A binder for this thermonuclease family protein from Cyanophyceae has to settle onto a surface crowded with arginines and lysines, yet interrupted by aromatic rings, glycines and a few acids. The problem is where to answer with charge and where with close packing.

The target sequence: MKRTLLTVTALAVVGGGVWVKSSTTPGVSAVITSVTDGDTVRLETEDGRKLRVRLACIDAPEGNVEGHGGAAARRLEELTPVGATIRFVELGSGGWGRRAGELYSGRWPFYTNANRKLVAEGKAVVYPQYLSKCNRSDYWWDEKWARVFRRGVQGDGNFCNPWNSRRGYCPDSDKRGLKFWWDSLWMNPWKM

The starting design, a 64-residue minibinder with two helices joined by a long loop: PTYEDYEYVDEQANKAWKEKYGVPPPSPDDYDDSDDPDDPRQEALGDRIYDAIRDEIFDELMAQ

In silico complex, binder last:
Amino acid sequence: MKRTLLTVTALAVVGGGVWVKSSTTPGVSAVITSVTDGDTVRLETEDGRKLRVRLACIDAPEGNVEGHGGAAARRLEELTPVGATIRFVELGSGGWGRRAGELYSGRWPFYTNANRKLVAEGKAVVYPQYLSKCNRSDYWWDEKWARVFRRGVQGDGNFCNPWNSRRGYCPDSDKRGLKFWWDSLWMNPWKM
Amino acid sequence: PTYEDYEYVDEQANKAWKEKYGVPPPSPDDYDDSDDPDDPRQEALGDRIYDAIRDEIFDELMAQ
């Protein structure tokens, strides 16, 4: 069977992950060498390049041991374990010596997008400031799923979006209380 | 935001880092085995600090 790059077709969106059947192999082969936190890994590509990768279009809670940040880091390691071969789709610069991209776990022809899985499980949130390089509606649907079912951080009424939290700021509008949940029902990912 | 906007944000974040800490931030091409962290918490902290700087510059740019 000849390997070619073809369009990914999503087969199911249950549980906030995407099982995709693809007649193409996404990105390049790489081995995970460490998981730094819930949105950053180190990997080595099949041609020997050693990279720091920031998971594109998402933002994980800060930290890597306790709380929501620890949960995100542990979940990312479950999805893309150290020593595992994964597919890396580079989308641009991640700043600070990082590449930004998407990680696909699994094997041909069925893959899971780890970035999207983390959002759908509420281990990370969509990073709106940096969403332009990704499929916006896919990521907003994953987040809406997590918000409506109050998964992970989306069920924590005291949660602060990470881009605010790392600047020491937690506005009331970030907090995942009843009003936030109610407002989430009216999200239209196709229009966001 | 455009590709140029993101390049501006990254350039200003690198500049702000250098002004604050006296050394340039790492580039993707500088990574090797000697850069592997002995302490993942320290690596995550550095990433957090840089991302906070970048978020501030991004918000400043979008407010223009």

All structures and binding effects described here are predicted by computation, and none is measured. Each step makes several swaps in the binder and is compared with the working design, the best one so far.

The first step combines R41→Q, E43→L and D55→E. R41 grazes target N64 and V65, E43 pairs with target R42 and R52, and D55 engages target Y127, W163, R166 and R167. The set is computed to be unfavorable. The binder shifts, L43 merely rests against target R52, and the longer E55 keeps its partners but nears target D59. Lost salt bridges and new repulsion could both contribute.

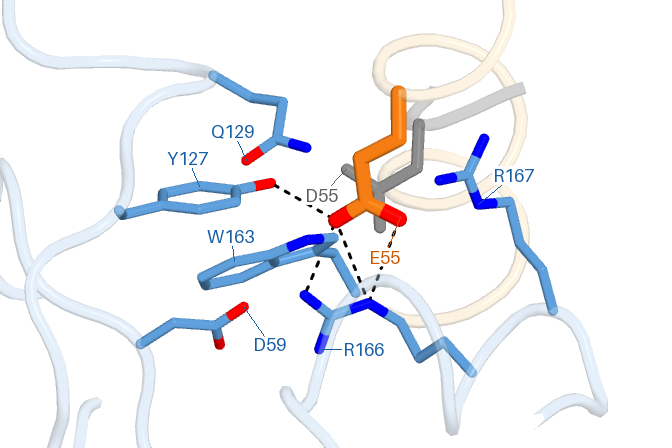
D55→E near target D59, Y127, R166 and R167, with the old side chain gray, the new one orange and target residues blue. These views use one predicted model apiece and draw its polar contacts as dashes; the text counts only contacts that most of the models share.

Next come D10→L, S27→H and E56→Q. D10 brushes target S93 and G95, S27 brushes target G97, and E56 forms a salt bridge with target R167. The computed effect is strongly unfavorable. No reliable pose emerges, so the cause is uncertain, though removing two acids may reduce attraction to this basic surface.

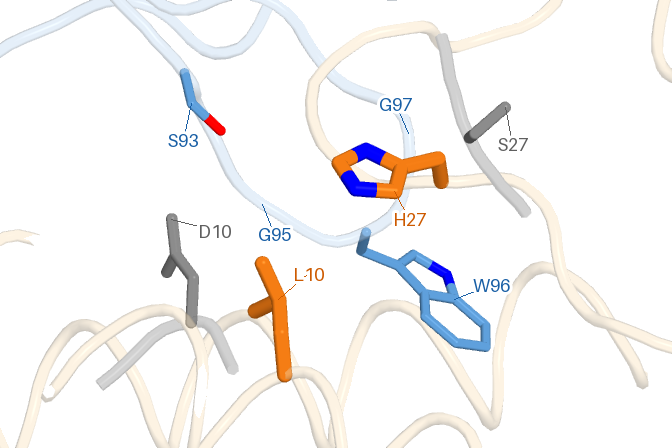
S27→H and D10→L, overlaid on the earlier pose, beside target S93, G95, W96 and G97.

Y6→E and Y50→K replace two tyrosines. Y6 lies against target Y130 and hydrogen-bonds to the Q129 backbone, while Y50 covers target G95 and W96. Together they are computed to be very unfavorable. E6 finds new hydrogen bonds at target L131 and S132, but K50 approaches the positive target R52. Polar contacts apparently cannot make up for the missing rings.

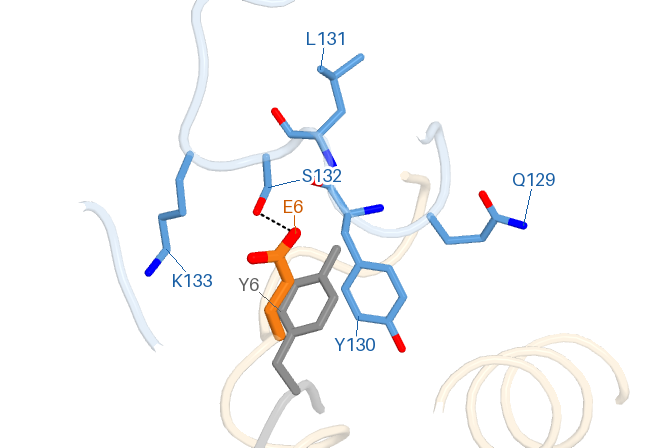
Y6→E among target Q129, Y130, L131, S132 and K133.

In the second helix, A52→H and F58→Q alter residues that rest on target R166 and Q129, respectively. This pair is computed to be highly unfavorable, and the binder cannot be placed with confidence. Histidine may crowd a space suited to alanine, or glutamine may supply too little nonpolar surface.

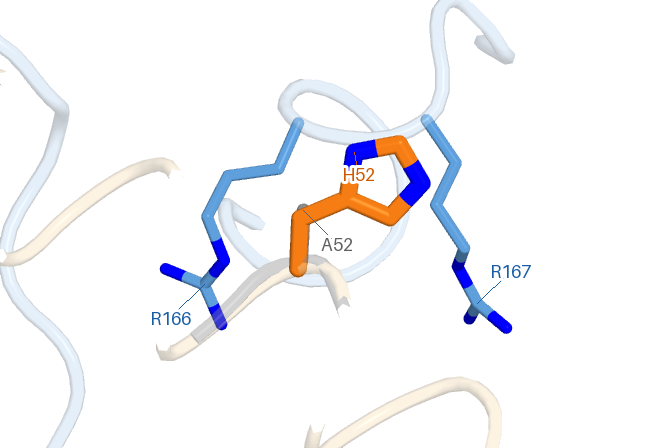
A52→H beside target R166 and R167.

The following step makes D51→M and F58→I. D51 bridges target R54 and R98, and F58 leans on target Q129. Again the computed result is strongly unfavorable. In a shifted pose, I58 still meets target Q129 and M51 lies against target R54, Y127 and R166. Methionine cannot neutralize arginines, so the two lost salt bridges are the likelier cost.

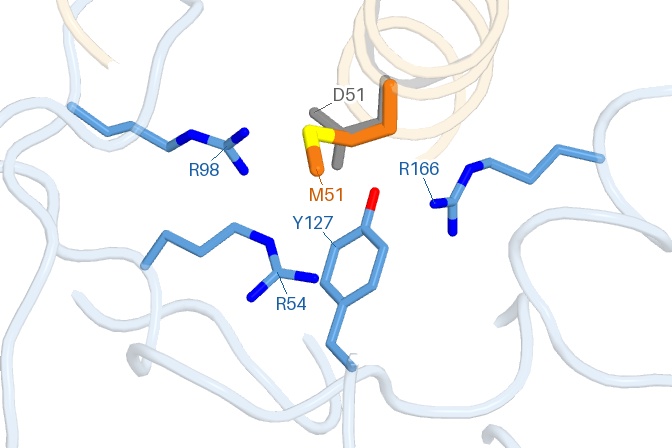
D51→M with target R54, R98, Y127 and R166.

D10→N changes a residue at the fringe of target S93 and G95, and Y50→D changes the ring over target G95 and W96. The combination is computed to be markedly unfavorable, with no dependable pose. Even on a basic target, an acid is probably a poor cover for glycine and tryptophan.

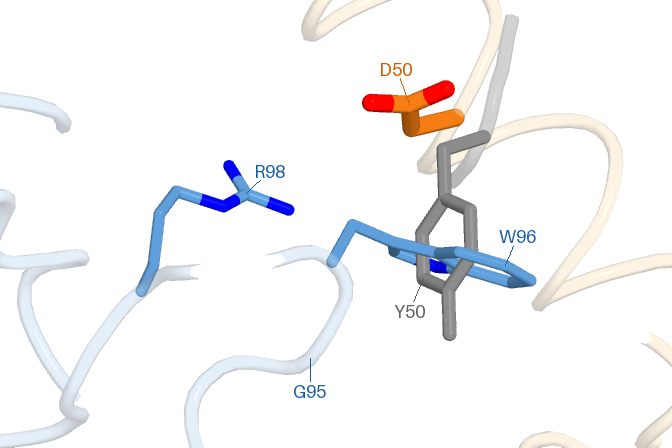
Y50→D beside target G95, W96 and R98.

Three aspartates change in D33→A, D47→Y and D59→K. D33 touches target K50, D47 pairs with target R52 while sitting near the acidic D37, and the binder's D59 pairs with target R167. These swaps are computed to be heavily unfavorable. The placement becomes uncertain, plausibly because so much negative charge goes and a lysine replaces an arginine's partner.

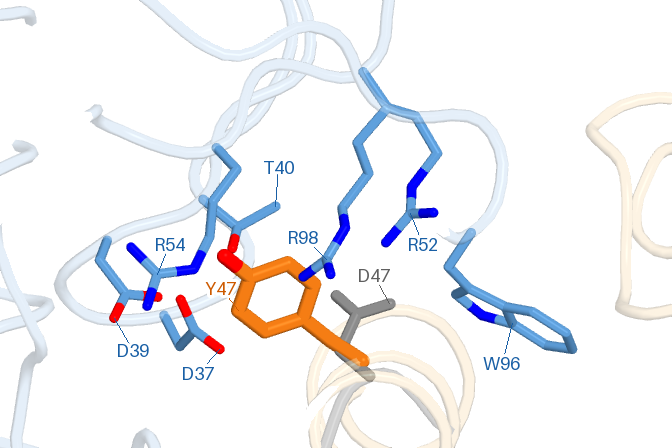
D47→Y, overlaid on the earlier pose, near target D37, R52, R54, W96 and R98.

Then come L45→I, Y50→F and R54→K. L45 has no lasting target contact, Y50 covers target G95 and W96, and the binder's R54 touches target Y130 and hydrogen-bonds to the G94 backbone. The trio is computed to be unfavorable. F50 preserves the ring's packing, but K54 loses the hydrogen bond while remaining near the positive target R98. Arginine's longer reach may matter here.

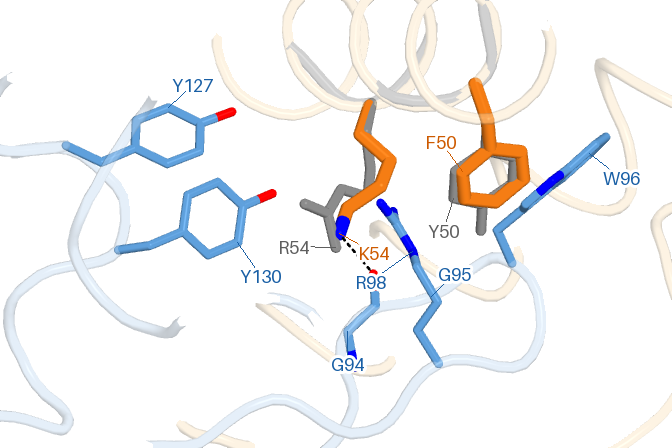
R54→K and Y50→F with target G94, G95, W96, R98 and Y130.

Y31→L and E56→D are tried together. Y31, in the loop, hydrogen-bonds to target R42 and touches K50, while E56 pairs with target R167. The pair is computed to be favorable and enters the working design. D56 keeps the salt bridge. L31 lies along target K50, L51 and R52 and makes a backbone hydrogen bond to K50, and the binder's D30 gains a salt bridge with target R49. The smaller side chain may let the loop settle against the strand, although neither swap is tested alone.

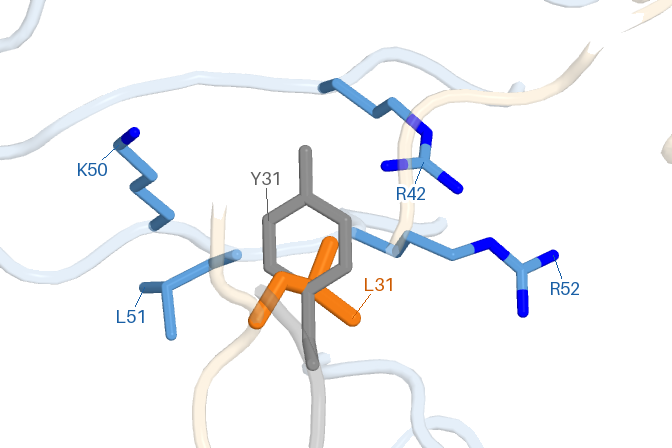
Y31→L with target R42, K50, L51 and R52.

On that background come D10→E, P28→E and D32→F. D10 skims target S93 and G95, the P28 backbone hydrogen-bonds to target R99, and D32 grazes target K50. The computed effect is about neutral, and the working design stands. E10 reaches target S93, E28 pairs with target R49 and R99, and F32 meets target R52 and W96. However, the binder's D30 loses its bridges to those same two arginines, so the gains may amount to an exchange.

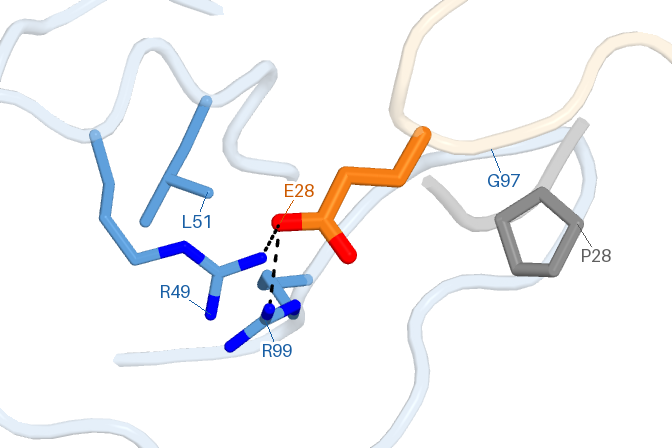
P28→E with target R49, L51, G97 and R99.

Another step takes just D10→E and D32→F, at the same lightly touching positions. This is computed to be strongly unfavorable. E10 again hydrogen-bonds to target S93, but the pose moves, F32 makes only glancing contact and D30 loses target R49. Since only position 28 differs from the previous variant, glutamate there appears to offset the damage.

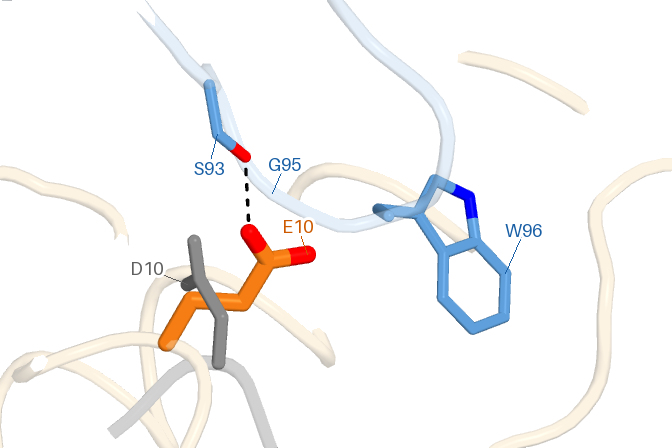
D10→E beside target S93, G95 and W96.

With Y6→D and R41→F, the binder gives up a ring at target Q129 and Y130 and an arginine resting on target V65. The step is computed to be very unfavorable. D6 hydrogen-bonds to target S132 but loses the Q129 backbone, and F41 scarcely reaches target N64. As with glutamate, an acid seems a poor substitute for Y6.

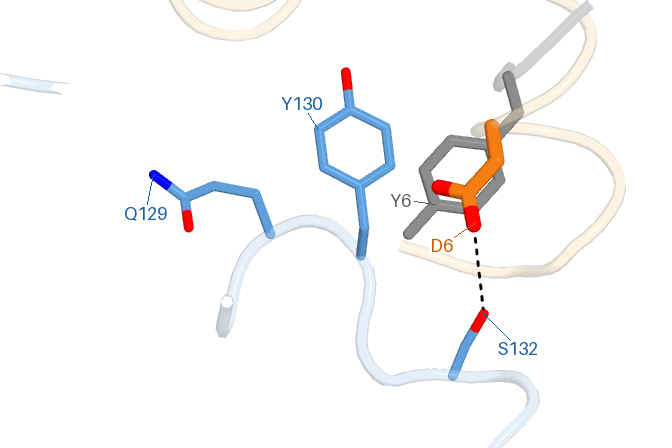
Y6→D with target Q129, Y130 and S132.

D10→E and P28→E return, now with A44→K. D10 sits at the edge of target S93, the P28 backbone meets target R99, and A44 grazes target T36, D37 and N64. These swaps are computed to be favorable, and all three are carried forward. E10 hydrogen-bonds to target S93, while E28 lies on target G97 and pairs with R99. K44 hardly touches the target, so its contacts explain little. The advantage over the neutral variant could come from keeping D32, adding K44, or both.

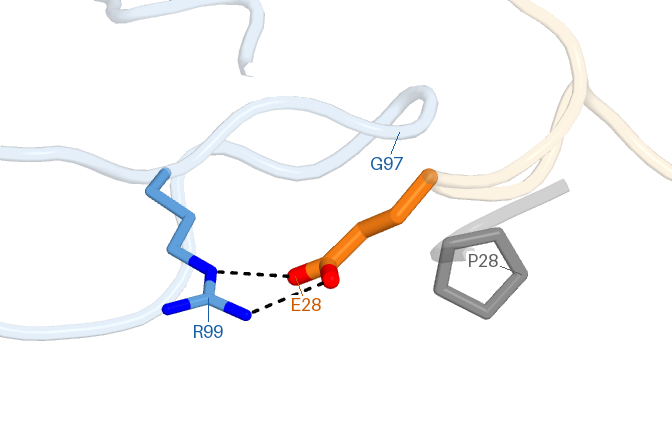
P28→E beside target G97 and R99.

D32→F and R54→G follow. D32 now brushes target R42, and the binder's R54 hydrogen-bonds to target Y130 and the G94 backbone. The computed outcome is sharply unfavorable, with no trustworthy pose. Glycine removes those side-chain bonds and may loosen the helix, though F32 could share the blame.

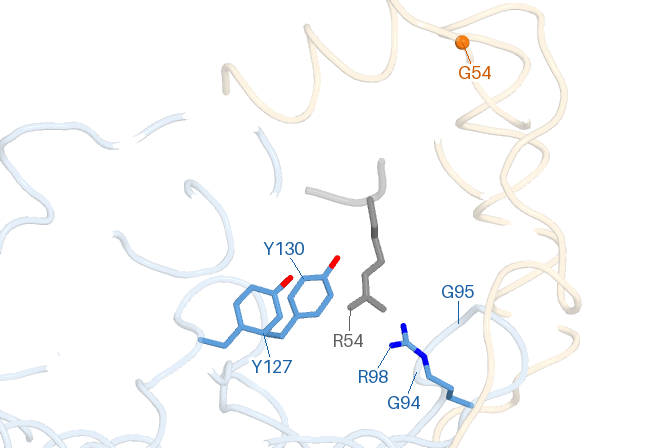
R54→G, overlaid on the earlier pose, near target G94, R98, Y127 and Y130.

E43→L, Y50→N and F58→Q act along the second helix. E43 pairs with target R42, Y50 covers target G95 and W96, and F58 rests on target Q129. This set is computed to be strongly unfavorable. No convincing placement remains, perhaps because a salt bridge and two packing rings disappear at once.

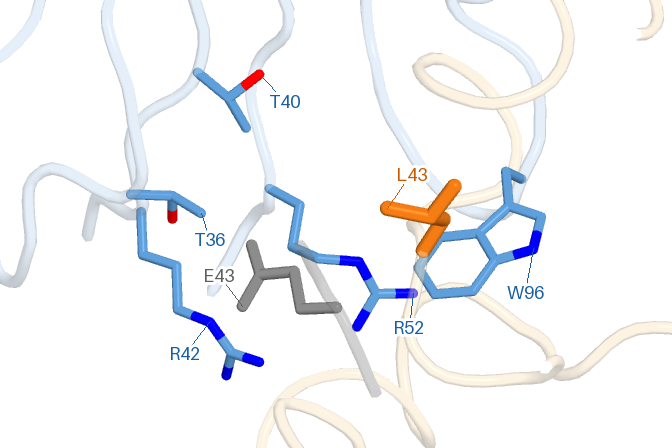
E43→L, overlaid on the earlier pose, among target T36, R42, R52 and W96.

The best design overall carries D10→E, P28→E, Y31→L, A44→K and E56→D. It is computed to be far more favorable than the start, with a confidently predicted interface.

Its sequence: PTYEDYEYVEEQANKAWKEKYGVPPPSEDDLDDSDDPDDPRQEKLGDRIYDAIRDDIFDELMAQ

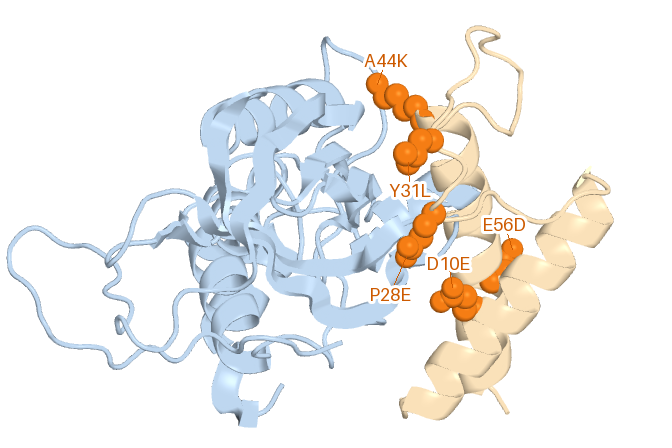
The final complex, with the target pale blue, the binder pale orange and side chains that differ from the start as orange spheres.

The predictions favor acids placed against particular target arginines: binder E28 at R99, E43 at R42, D47 at R98, D51 at R54 and R98, D55 at R166, and D56 and D59 at R167. They also favor binder rings between those charges, with Y6 on target Y130, Y50 on target G95 and W96, and F58 on target Q129. Binder W17, P25 and P26 also enclose target W96, though they are never varied. The preferred design keeps arginine at 54 for its hydrogen bonds and alanine at 52, and has leucine at 31 beside target K50.

The predictions argue against stripping the paired acids, replacing the rings with polar or charged side chains, and putting phenylalanine at 32. Because the swaps come in groups, this overall pattern is better supported than the role of any single position.